Target, a PIN domain-containing protein from Burkholderiales: MLAGSVDTNVLVRLVAQDDPLQAQAVDRLFARHAKKSEMLLVPVTVVLELELALRSRLNQSKAQVLETLEALLSVVELSFESEDAVEQALMDYAEGGADFGEYLHLALARKGRALPFYTFDRKATRATGAKAF

Starting antibody Fv: VH: QVQLVQSGAEVKKPGASVKVSCKASGYKPRKYNDNWVRQAPGQGLEWMGEILNYAHKSYYDEKFQGRVTMTRDTSISTAYMELSRLRSDDTAVYYCARLVAQNNEIKTYWGQGTTVTVSS VL: DIQMTQSPSFLSASVGDRVTITCRASQSIEIWLAWYQQKPEKAPKRLIYKAVFLESGVPSRFSGSGSGTEFTLTISSLQPEDFATYYCQQTEDDSLTFGQGTKLEIK

The site included acidic D27, a stretch from K35 to M39, and a segment from S74 to S79 with accessible backbone. Target residues carry no prefix, while H: and L: mark the binder's heavy and light chains, each numbered sequentially. All structures and binding outcomes here were computed, not measured. Each mutant was built on the template, the best design up to that point.

## Mutant 1

H:Y59->W replaced a tyrosine that hydrogen-bonded to D27 and lay against D27 and R28. Taken on its own, the swap was predicted to disfavor binding. Tryptophan only grazed D27, R28 and A31, perhaps because the larger ring fitted poorly.

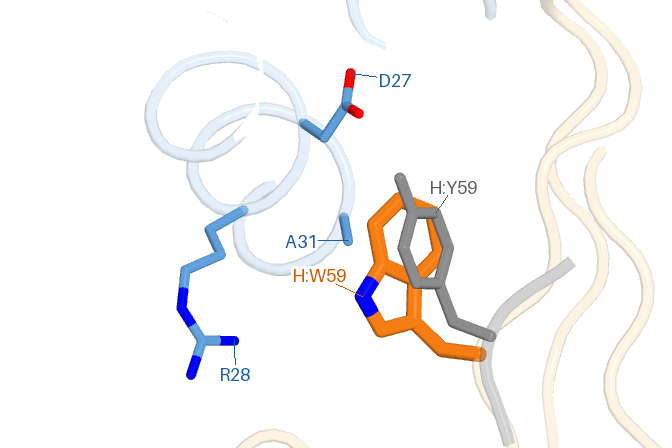
H:Y59->W, with the old side chain gray, the new one orange and target residues D27, R28 and A31 blue. The close-ups each come from a single predicted structure, whose polar contacts are dashed; the text counts only contacts that most of the models share.

## Mutant 2

H:A55->R lengthened a CDR-H2 residue that had no lasting target contact. The swap made predicted binding stronger, and this mutant became the template. Arginine formed a salt bridge with E67, a plausible source of the gain, although contacts also shifted at H:R30 and H:K31.

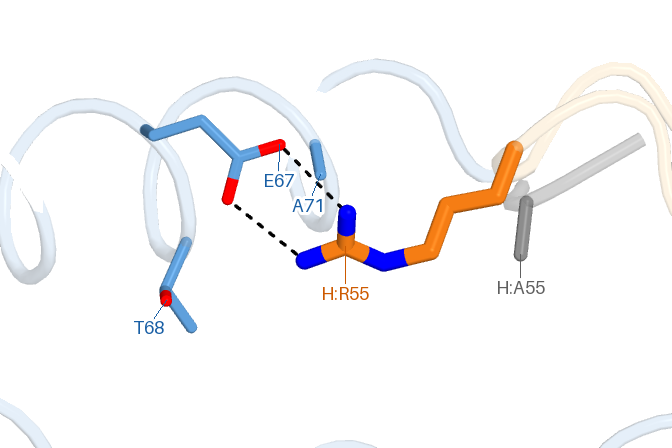
H:A55->R beside E67, T68 and A71.

## Mutant 3

L:W32->Y changed a ring resting on K36 and E38. Placed in the template, it left modelled binding about where it was and was not adopted. Tyrosine kept both contacts and hydrogen-bonded to E38, so the smaller ring seemed sufficient.

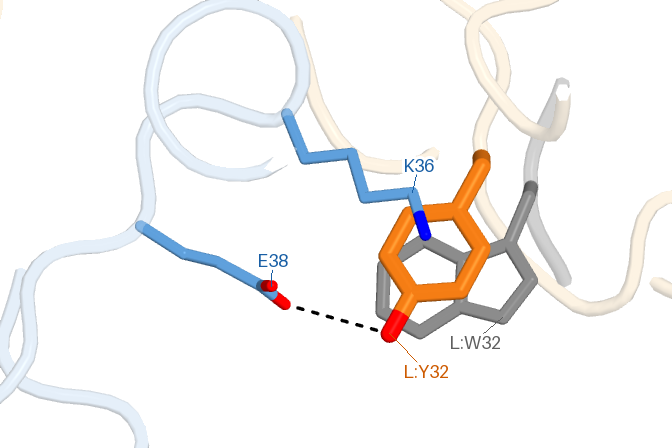
L:W32->Y beside K36 and E38.

## Mutant 4

H:Y54->F was paired with H:N104->G. The tyrosine had touched L14, A71 and V75; the asparagine had touched L2 and hydrogen-bonded to S79 and, backbone to backbone, to M1. With both swaps, the binder's predicted hold loosened greatly. Phenylalanine retained L14 and V75, while glycine lost the hydrogen bonds. A more flexible CDR-H3 may have contributed, but neither swap was tested alone.

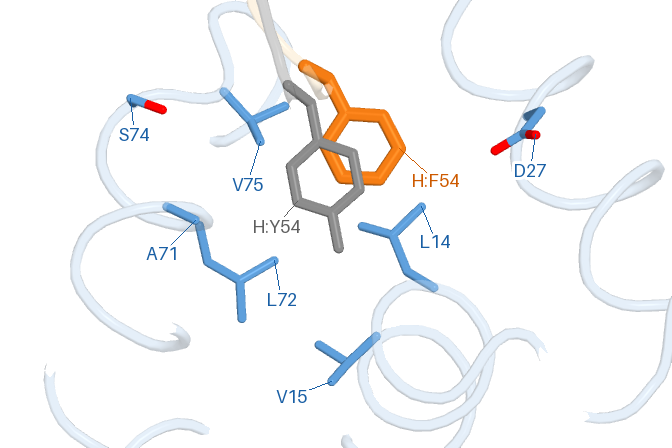
H:Y54->F among L14, D27, A71 and V75.

## Mutant 5

H:A101->N altered a CDR-H3 alanine nestled against M39 and V76. It was predicted to impair binding severely. Asparagine hydrogen-bonded to the V76 backbone but lost M39, suggesting that the bond did not repay placing a short polar group beside nonpolar side chains.

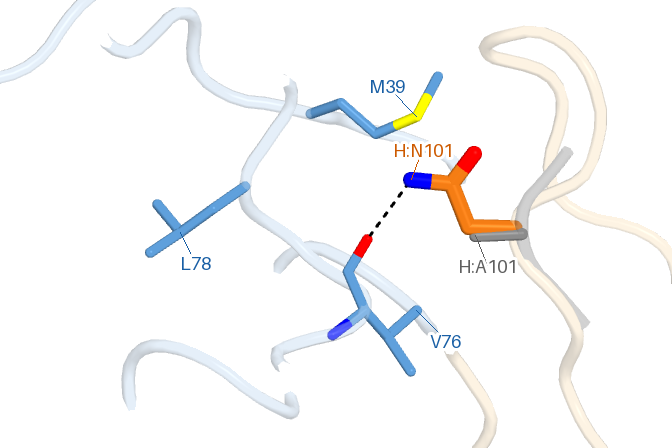
H:A101->N beside M39, V76 and L78.

## Mutant 6

L:W32->Y returned with L:Y49->Q. The tryptophan had contacted K36 and E38, and the framework tyrosine S37. Relative to the template, the pair made the computed interaction stronger, and both swaps were carried forward. L:Y32 rested on K36, L:Q49 skimmed K36 and S37, and L:K50 reached M1. Since L:W32->Y alone had been neutral, the gain probably came from L:Y49->Q or the combination, though the contacts did not make the reason clear.

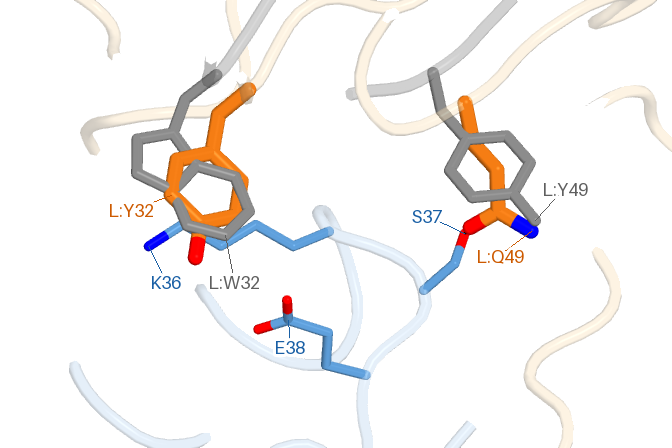
L:W32->Y and L:Y49->Q around K36, S37 and E38.

## Mutant 7

H:Y59->R replaced a tyrosine that by now only brushed D27. On its own, the swap was predicted to disfavor binding strongly. Arginine sat near K35, where like charges probably repelled, and hydrogen bonds from H:N33 to E77 and H:N53 to the S74 backbone disappeared.

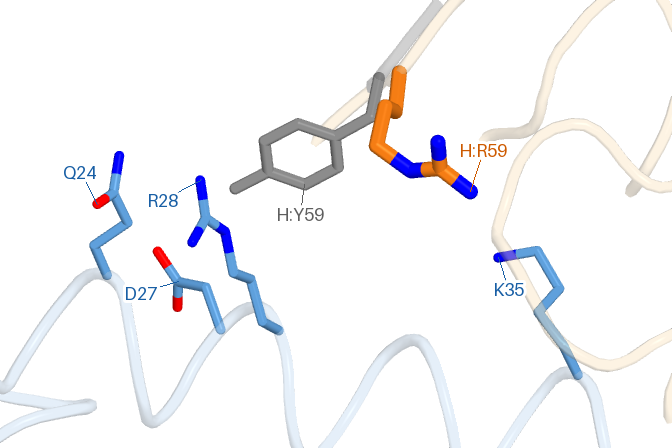
H:Y59->R with Q24, D27, R28 and K35.

## Mutant 8

H:I106->Y enlarged a residue lying against S37, M39 and V76. It made predicted binding little different, and the template stood. Tyrosine kept those contacts and hydrogen-bonded to the E38 backbone, but H:A101 lost V76, possibly offsetting the addition.

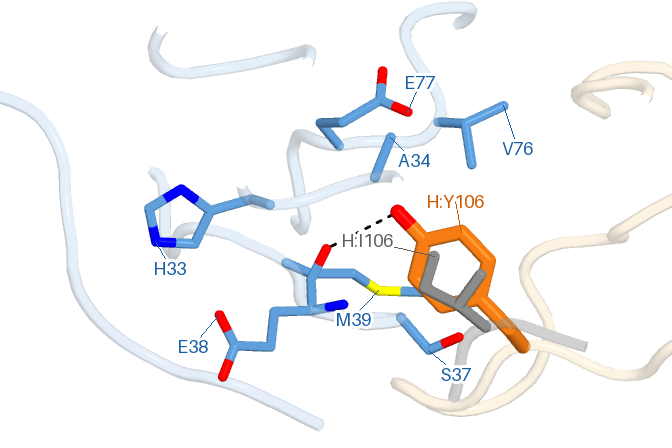
H:I106->Y among S37, E38, M39 and V76.

## Mutant 9

H:K57->G came with L:E55->Y. The lysine had formed a salt bridge with D27, while the glutamate had no regular target partner. In the template, the pair shifted modelled binding very unfavorably. Glycine made no stable contact and tyrosine only grazed S37. Losing the salt bridge was a likely cost, though the swaps were not separated.

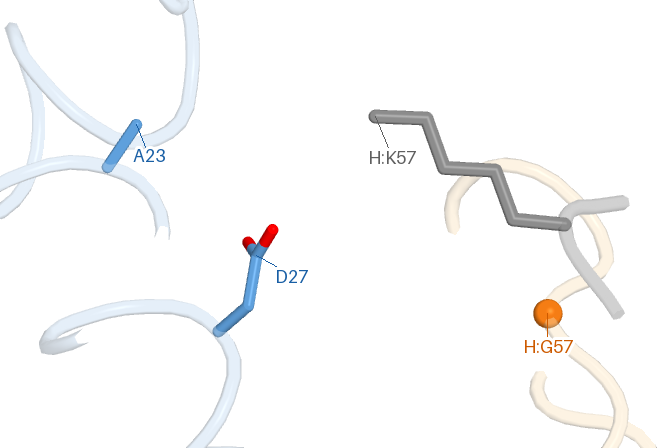
H:K57->G beside A23 and D27.

## Mutant 10

H:Y32->D changed a CDR-H1 tyrosine in faint contact with V76. With this swap, the predicted hold on the target loosened sharply. Aspartate hardly reached S74 and V76, while H:N53 lost its bond to S74 and H:K57 its salt bridge with D27. The ring may have supported the surrounding loops.

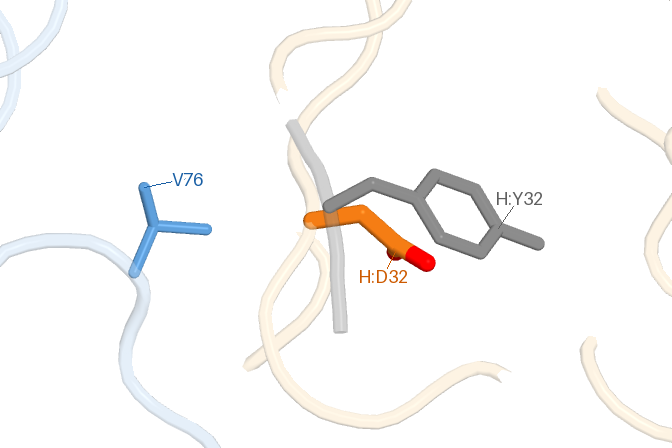
H:Y32->D beside V76.

## Mutant 11

L:Y32->K replaced the ring lying on K36. It appeared to impair binding in the model. Lysine found no lasting contact, and L:K50 lost M1. An aromatic face probably suited the hydrocarbon stem of K36 better than another positive charge did.

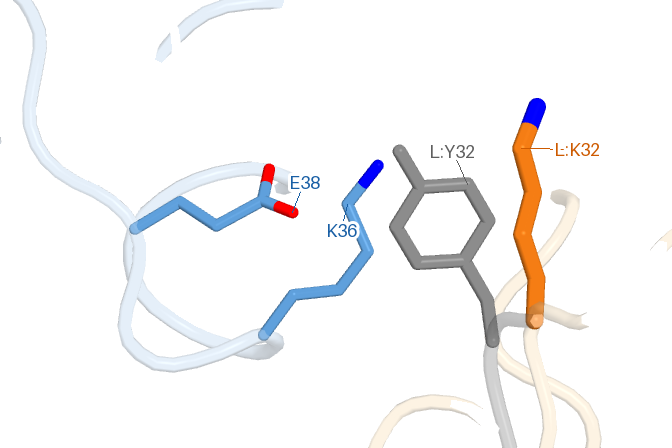
L:Y32->K beside K36 and E38.

## Mutant 12

H:Y59->V shortened the residue that brushed D27. Relative to the template, it made the computed interaction much weaker. Valine had no stable contact, and the H:N33 and H:N53 hydrogen bonds were again lost. With tryptophan and arginine also worse, tyrosine's particular shape seemed to help seat the heavy chain.

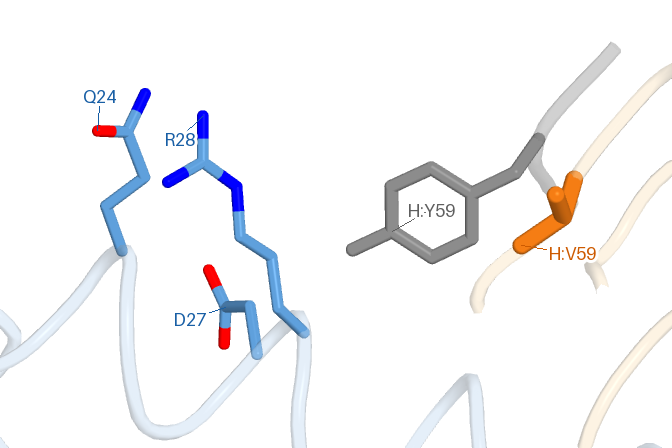
H:Y59->V with Q24, D27 and R28.

## Mutant 13

H:L52->T and H:R55->K changed residues that, in this template, lightly touched A31 and Q17 respectively. Taken together, they were predicted to disfavor binding heavily. Threonine lost contact, lysine hydrogen-bonded to the V15 backbone, and the H:N33 and H:N53 bonds vanished. CDR-H2 may have settled differently, through either swap or both.

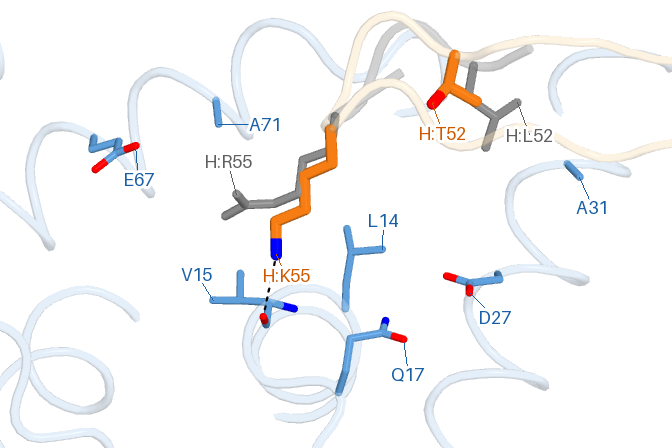
H:L52->T and H:R55->K with V15, Q17, D27, A31 and E67.

## Mutant 14

H:A101->Q extended the alanine resting on V76. It made predicted binding stronger and joined the template. Glutamine lay against M39 and V76 and hydrogen-bonded to the backbones of V76 and L78. Being a methylene longer than asparagine probably let it satisfy its amide while making nonpolar contact.

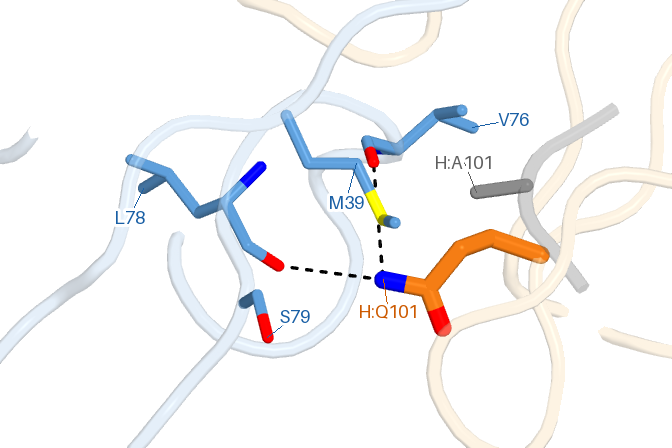
H:A101->Q among M39, V76, L78 and S79.

## Mutant 15

H:L52->V was combined with H:I106->T. The leucine had touched A34, and the isoleucine S37, M39 and V76. Placed in the template, the pair shifted modelled binding sharply for the worse. Valine lost contact, threonine only skimmed M39, and H:W47 and H:E50 let go of K35. Reduced hydrophobic bulk at either position could have been responsible.

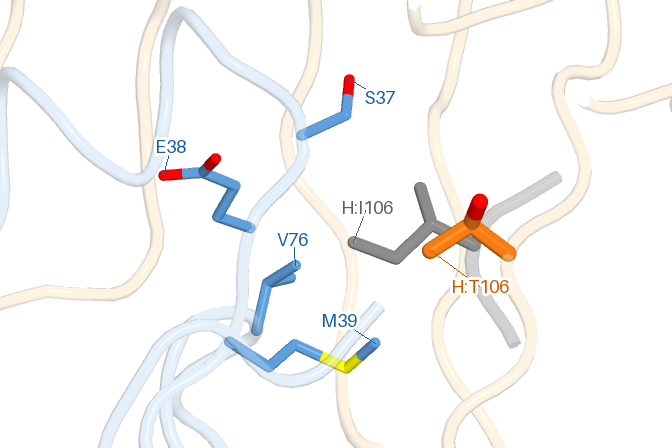
H:I106->T among S37, E38, M39 and V76.

## Mutant 16

L:Y32->F came with L:D93->R. The tyrosine had rested on K36, and the aspartate had grazed K35. With both swaps, the predicted hold was essentially unchanged, so the template stayed. Phenylalanine touched K36 and E38, while arginine remained marginal at K35. New contacts from L:T91 and L:E92 to K36 may have balanced losses at K35 and S37.

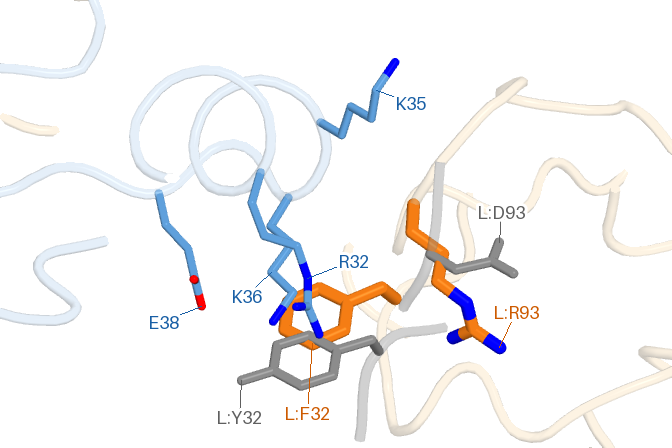
L:Y32->F and L:D93->R with R32, K35, K36 and E38.

## Final design and target preferences

Mutant 14 was the best overall, carrying H:A55->R, H:A101->Q, L:W32->Y and L:Y49->Q. Its predicted binding was far better than that of the start, and its interface was modelled with confidence.

Final sequence: VH: QVQLVQSGAEVKKPGASVKVSCKASGYKPRKYNDNWVRQAPGQGLEWMGEILNYRHKSYYDEKFQGRVTMTRDTSISTAYMELSRLRSDDTAVYYCARLVQQNNEIKTYWGQGTTVTVSS VL: DIQMTQSPSFLSASVGDRVTITCRASQSIEIYLAWYQQKPEKAPKRLIQKAVFLESGVPSRFSGSGSGTEFTLTISSLQPEDFATYYCQQTEDDSLTFGQGTKLEIK

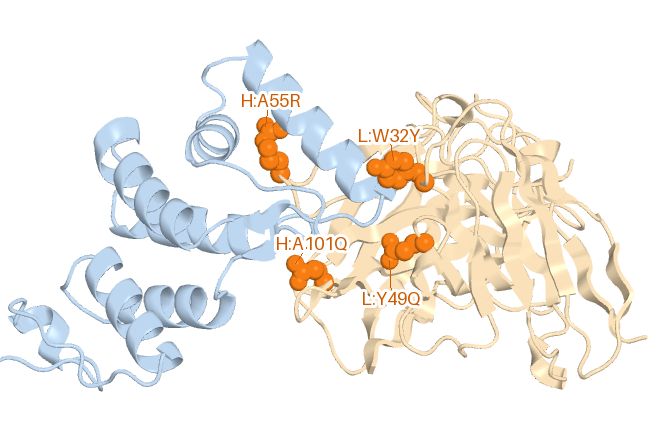
The whole final complex, with the target pale blue, the binder pale orange and side chains that differ from the start as orange spheres.

Along S74 to S79, the predictions favored polar side chains that reached the target backbone, notably H:Q101, alongside H:K31 and H:N53. H:N33 and H:N104 bonded to E77 and S79. Around D27 they favored positive charge: H:K57 paired with it, as did H:R55 in the final model, having first reached E67. Nearby, H:Y54 covered L14, F30 and V75.

From A34 to M39, the favored design kept hydrophobic bulk at H:L52 and H:I106, where tyrosine could also replace the isoleucine. It placed an aromatic ring, L:Y32, against K36, and paired H:E50 with K35 and L:K50 with E38.

The predictions argued against asparagine at H:101, lysine at L:32, aspartate at H:32 and every tested replacement of H:Y59. Paired swaps that shortened H:L52, H:K57, H:N104 or H:I106 also fared poorly. The models favored keeping H:Y32 and H:Y59, even where those tyrosines scarcely touched the target.